# Minibinder design against tubulin-specific chaperone A

The target is tubulin-specific chaperone A from Saprolegniaceae.

Target sequence: MPRNAVLRGIKRLMYKKDIAATEADYGVSIREAHQAHREAIAAARQELEVRLQEAANAIDGVMQRLRNAGEEVSTHPDFIAAHDTMNAIRLAGAKRLAEIDDELQASLEELKRSYLAKMQTWA

Starting binder sequence: MFTKKDRVKIIYEMPMGGAEGMDEFYEWLGKKANLTKEQVKELREKLAKLSPLQAILEIFKLS

Structure prediction before any mutation:
Amino acid sequence: MPRNAVLRGIKRLMYKKDIAATEADYGVSIREAHQAHREAIAAARQELEVRLQEAANAIDGVMQRLRNAGEEVSTHPDFIAAHDTMNAIRLAGAKRLAEIDDELQASLEELKRSYLAKMQTWA
Amino acid sequence: MFTKKDRVKIIYEMPMGGAEGMDEFYEWLGKKANLTKEQVKELREKLAKLSPLQAILEIFKLS
């Protein structure tokens, strides 16, 4: 066994409690980050569902108003605008979900950096 | 023939459609619009060539 490997083994024995505590804290932090992410995704999806249902109702309302007035629907600016609003909500929702995913990745990278910095104190 | 709930469902689900959920949607639509399986197949093929907006309007011609 190389001399450097023996020295690392001795350090691990000396700092056993500190290493175990750091690894336990890291594990808890990882689990908490994933839980916060699941909750944020669920909340964002619920809000998006509500907004999409409202937008679909608005499209139906415009369409029925135009049909009742005997107006052409497919090219009417009000109908196109209502449809564009629903599409904008879909795109904004997708962007929001991607941002929540990015926030998790940033949190995990920071947790890993903090963990490695603590482990380095016993190298 | 289409209630408000039906119309909102059509508007909501057409832009969301992938192959996965669309079999159930078209089965439901066929029952609502009293279409044979062949008529549903022809409709589905027609709508696949249209924009989501045009597809919604085409479905509403059934009522």

Every structure and outcome described here is a computed prediction, and none rests on a binding measurement.

## Candidate 1

The first replacement is L to F at position 53, in the binder's fourth helix, where the leucine rests against the target's F79 and H83.

This is expected to hurt, and the starting design remains the baseline. The complex cannot be modelled with confidence, so there are no new contacts to read. A rigid aromatic ring may fit less easily than leucine against the target's rings.

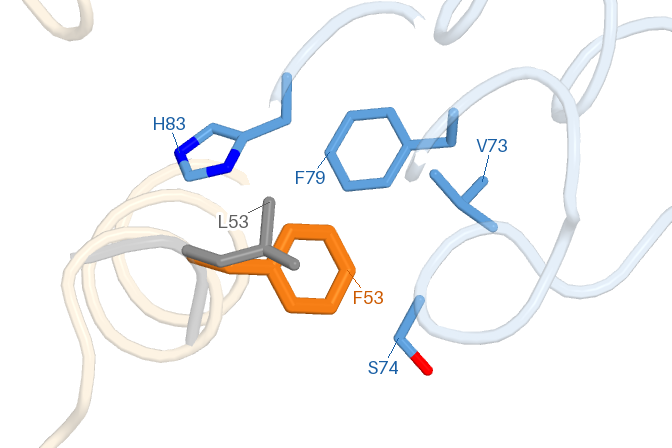
L to F at binder position 53, overlaid on the baseline pose, with the old side chain in gray, the new one in orange and target V73, S74, F79 and H83 in blue. The close-ups each come from a single predicted structure, whose polar contacts are dashed; the description keeps to bonds found in a majority of the models.

## Candidate 2

One turn along the same helix, binder L57 touches the target's S74 and F79. The replacement is L to V at position 57.

The change is expected to help and becomes the baseline. Valine keeps both partners and adds target V73, while binder I56 gains contact with target M63. The shorter side chain may let the helix settle closer to the target loop that carries V73 and S74.

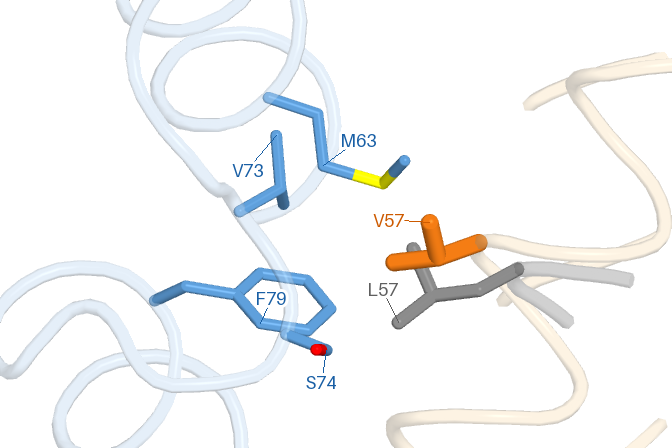
L to V at binder position 57, with target M63, V73, S74 and F79.

## Candidate 3

This candidate makes L to I at position 53, where the binder's leucine meets target F79 and H83.

It is expected to make little difference, and the baseline keeps leucine. Isoleucine holds the same partners and also reaches target S74, without evident benefit. The site seems to accept either branching pattern in an aliphatic side chain of this size.

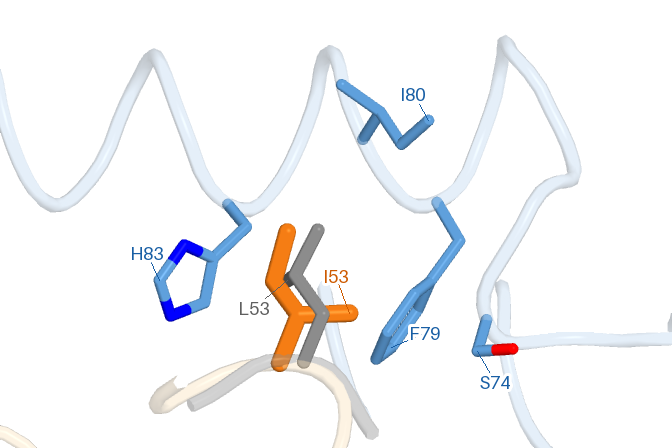
L to I at binder position 53, with target S74, F79, I80 and H83.

## Candidate 4

Two replacements come together: V to Q at position 8 and E to K at position 38. Binder V8, in the first helix, lies against target N57. Binder E38, in the third helix, has no consistent contact with the target.

The pair is expected to hurt badly and is dropped. No reliable pose emerges. The longer, polar glutamine is the likelier cause because it sits at the interface, but the charge reversal at position 38 cannot be excluded.

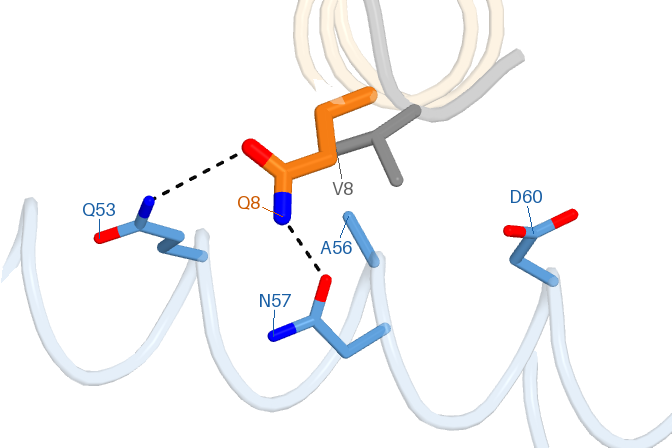
V to Q at binder position 8, with target Q53, A56, N57 and D60.

## Candidate 5

Here V to S at position 8 is made alone, replacing the binder side chain that touches target N57.

Again the expected harm is large, and valine stays. The binder's placement becomes uncertain. Serine could in principle hydrogen bond to asparagine, but the nonpolar surface of valine appears to be worth more here.

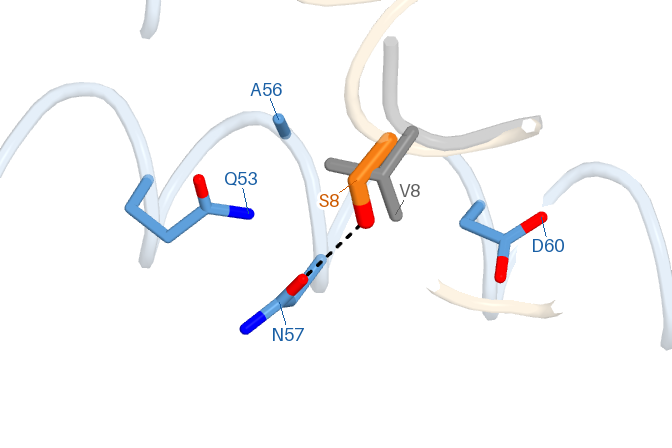
V to S at binder position 8, with target Q53, A56, N57 and D60.

## Candidate 6

The replacement is I to T at position 11. This isoleucine, in the binder's first helix, nestles among target A56, I59, D60 and M86.

Threonine is expected to hurt severely and is not kept. The prediction settles on no dependable pose. Threonine preserves the branch near the backbone, but it is shorter and carries a hydroxyl, which probably suits this mostly hydrophobic patch poorly.

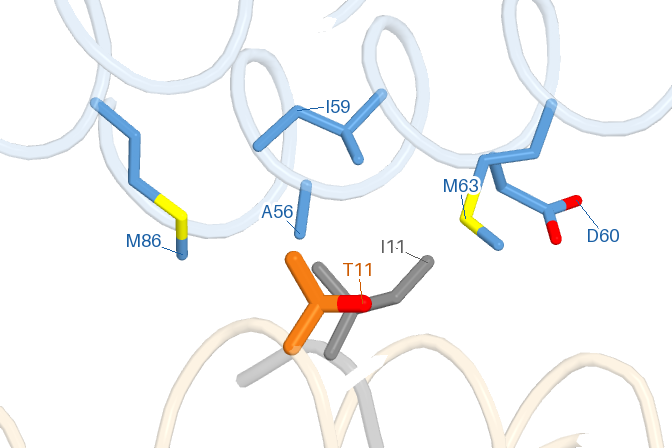
I to T at binder position 11, with target A56, I59, D60, M63 and M86.

## Candidate 7

Binder R7, in the first helix, lies along target D60 and Q64 and forms a salt bridge with D60. The candidate makes R to G at position 7.

This is expected to hurt a great deal, so arginine remains. The complex is no longer confidently modelled. Glycine removes both the charge and the side-chain packing, and it may also loosen the helix.

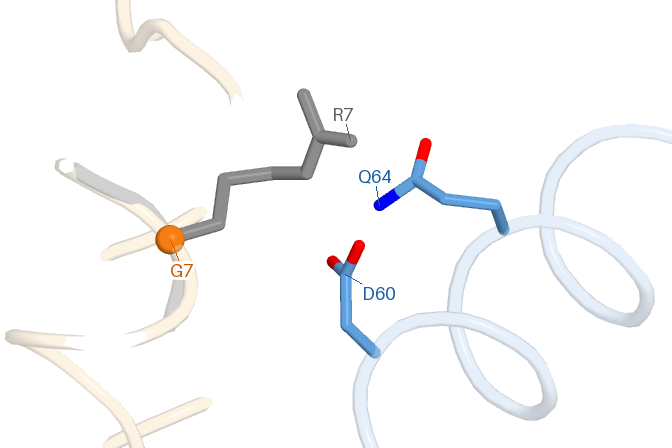
R to G at binder position 7, overlaid on the baseline pose, with target D60 and Q64.

## Candidate 8

Next is V to A at position 8, trimming the binder residue that contacts target N57.

Alanine is also expected to hurt badly, and the baseline stands. No trustworthy pose is found. Since alanine is nonpolar and favors helices, added polarity cannot explain all the losses at this position. Valine's size and branched shape probably matter too.

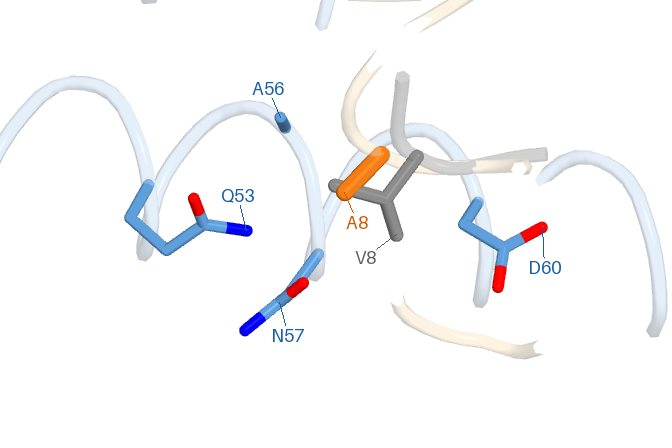
V to A at binder position 8, with target Q53, A56, N57 and D60.

## Candidate 9

This candidate combines P to D at position 15 with F to A at position 60. Binder P15, in the first helix, touches target R90, and binder F60, in the fourth, rests on target M63.

Together they are expected to help, and both enter the baseline. The aspartate forms a salt bridge with target R90, hydrogen bonds to H83 and touches M86. The alanine keeps the M63 contact and makes a backbone hydrogen bond to target R67.

Binder V8 now also touches target A56 and D60. Contact with target M86 passes from binder I11 to Y12, and the backbone hydrogen bond between Y12 and target R90 is lost. The gain could come from the new polar bonds, the removal of a helix proline or relief from a bulky ring, and neither replacement can be credited alone.

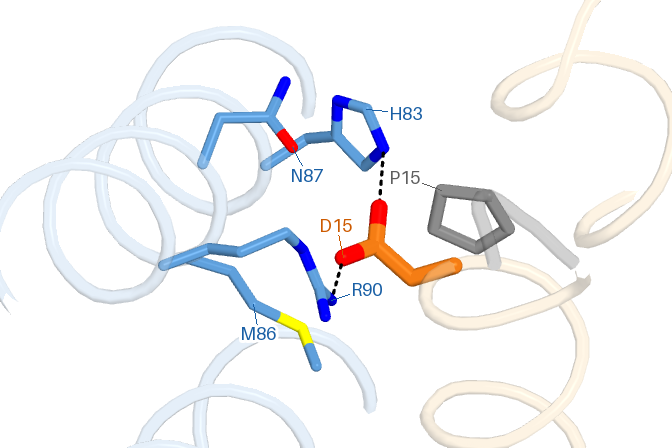
P to D at binder position 15, with target H83, M86, N87 and R90.

## Candidate 10

The replacement is D to L at position 15. The binder's aspartate holds a salt bridge to target R90, a hydrogen bond to H83 and a contact with M86.

Leucine is expected to help greatly and joins the baseline. It gives up both polar bonds and lies against target H83 and M86. Binder Y12 gains target Q53 and binder M16 gains target L52 and M86, while binder I56 loses touch with target F79.

The likely explanation is that this site rewards hydrophobic packing more than charge pairing. Burying a carboxylate costs it its surrounding water, and a salt bridge may not fully repay that cost.

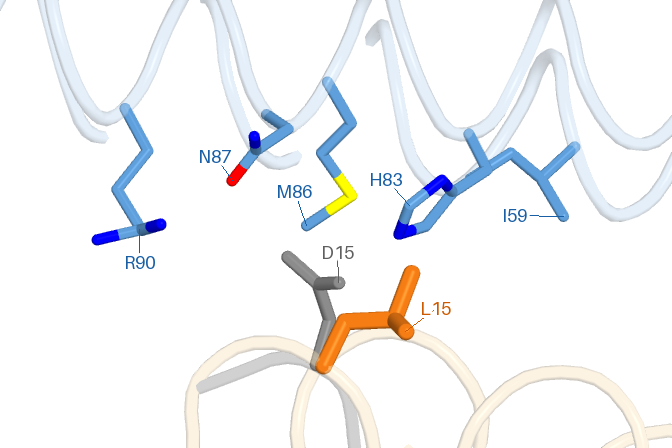
D to L at binder position 15, with target I59, H83, M86, N87 and R90.

## Candidate 11

Neighboring binder residues change together: L to F at position 53 and Q to H at position 54. The leucine contacts target F79 and H83, and the glutamine only grazes target S74.

The combination is expected to hurt and is set aside. Phenylalanine keeps the leucine's partners and adds target I80, and histidine settles against target S74, but binder A60 loses target M63. The added bulk may lever the far end of the helix away. This agrees with candidate 1, although the histidine's share is unknown.

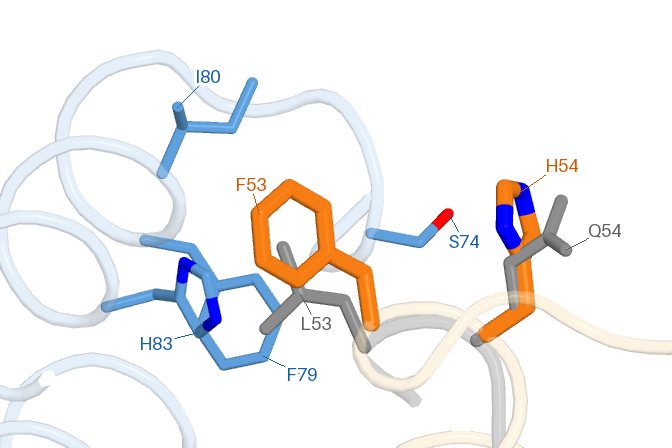
L to F at binder position 53 and Q to H at position 54, with target S74, F79, I80 and H83.

## Candidate 12

This candidate makes I to P at position 11, where the binder's isoleucine now sits against target A56, I59 and D60.

The change is expected to hurt heavily and is discarded. The binder has no well-defined position on the target. Proline lacks isoleucine's reach and, with no backbone NH, probably also distorts the first helix.

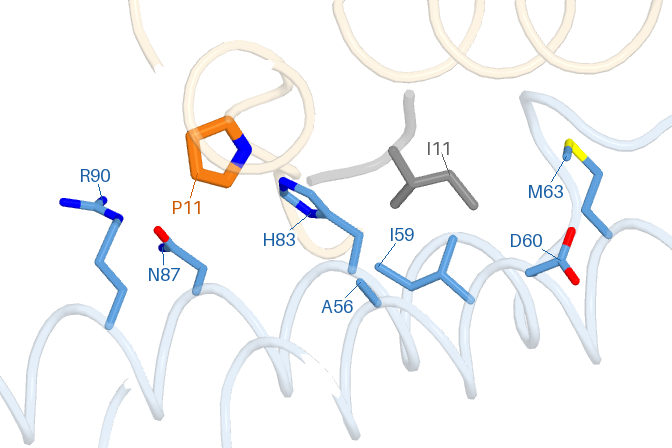
I to P at binder position 11, overlaid on the baseline pose, with nearby target residues including A56, I59, D60 and M63.

## Candidate 13

The replacements are I to Y at position 11 and L to W at position 53. Binder I11 contacts target A56, I59 and D60, while binder L53 contacts target F79 and H83.

This pair is expected to hurt severely, and neither is retained. The pose is too uncertain to interpret. Large rings on both contact helices may crowd the interface, though either replacement could account for the loss.

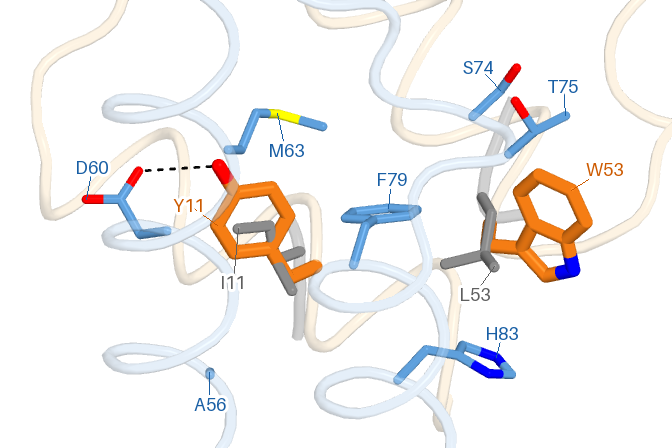
I to Y at binder position 11 and L to W at position 53, with target A56, D60, M63, S74, T75, F79 and H83.

## Candidate 14

Here R to F at position 7 accompanies A to S at position 60. Binder R7 pairs with target D60 and touches Q64. Binder A60 touches target M63 and bonds through its backbone to R67.

A large degree of harm is expected, so the baseline is unchanged. No convincing complex is predicted. Losing the salt bridge is a plausible cause, consistent with candidate 7, but serine's effect is not separated from it.

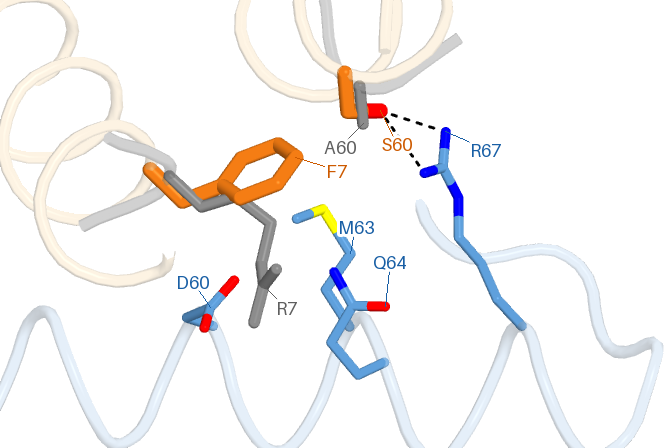
R to F at binder position 7 and A to S at position 60, with target D60, M63, Q64 and R67.

## Candidate 15

The replacement I to A at position 11 shortens the binder side chain lodged against target A56, I59 and D60.

It is expected to hurt badly, and isoleucine stays. The modelled placement is unreliable. Alanine adds no polarity and should preserve the helix, which suggests that filling this space is central to isoleucine's role.

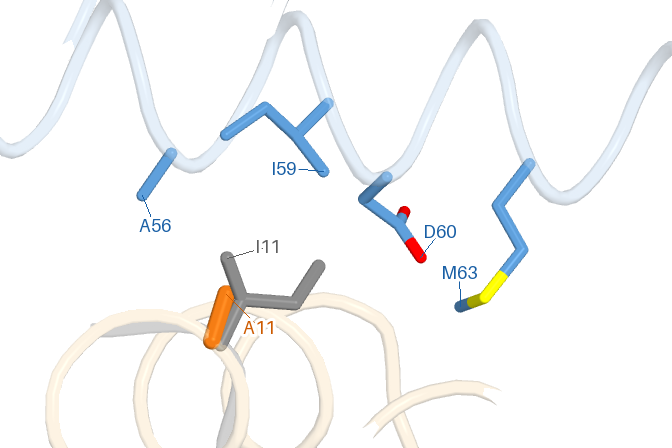
I to A at binder position 11, overlaid on the baseline pose, with target A56, I59, D60 and M63.

## Candidate 16

Binder I56, in the fourth helix, rests against target M63. The candidate makes I to K at position 56.

Lysine is expected to hurt greatly and is not adopted. It contacts target H83 and hydrogen bonds to it, but binder L15 loses H83, binder M16 loses target M86 and binder A60 loses target M63. A charged group in this largely nonpolar region seems to disturb the packing of both helices.

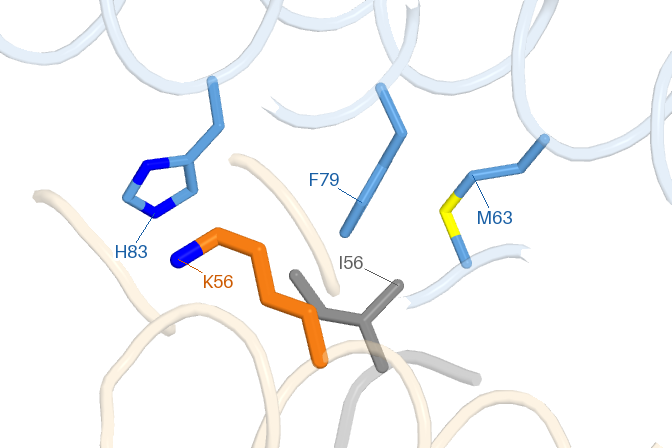
I to K at binder position 56, with target M63, F79 and H83.

## The resulting design

The best design is candidate 10, which differs from the start by P to L at position 15, L to V at position 57 and F to A at position 60. It is expected to be a large improvement, and its interface is modelled with confidence.

Final binder sequence: MFTKKDRVKIIYEMLMGGAEGMDEFYEWLGKKANLTKEQVKELREKLAKLSPLQAIVEIAKLS

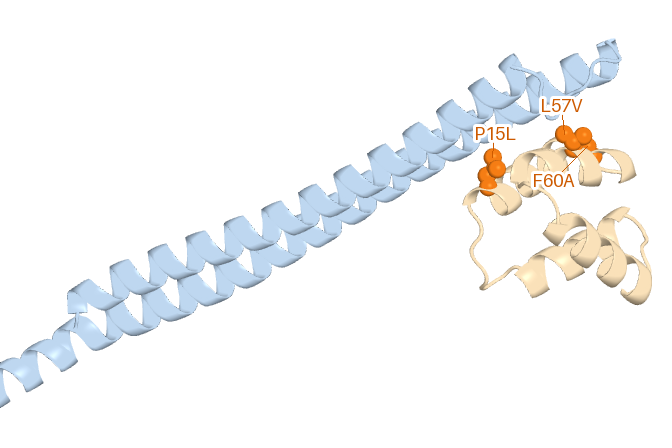
The whole final complex, with the target in pale blue, the binder in pale orange and the side chains that differ from the start as orange spheres.

## What this target wants from a binder

The predictions favor a mainly hydrophobic face built from the binder's first and fourth helices. On the first, they favor arginine at position 7 to pair with target D60, valine at 8 against target A56, N57 and D60, and isoleucine at 11 against target A56, I59 and D60. At position 15, leucine against target H83 and M86 is strongly preferred to aspartate.

Other first-helix contacts appear in the final model but are not tested by replacement. Binder K4 hydrogen bonds to target N57, binder Y12 hydrogen bonds to target E49 and touches L52, Q53 and M86, and binder M16 covers target L52, M86 and R90.

On the fourth helix, the predictions favor aliphatic side chains: leucine or isoleucine at position 53 against target F79 and H83, isoleucine at 56 against target M63, and valine at 57 beside target V73, S74 and F79. Alanine at 60 fits near target M63 and R67, although its own benefit is not isolated.

The predictions argue against removing the arginine at 7, shrinking or adding polarity at 8 or 11, putting proline at 11, placing an aromatic ring at 53 and burying charge at 15 or 56. On this surface, they tend to favor a close nonpolar fit over an extra polar bond that disturbs it.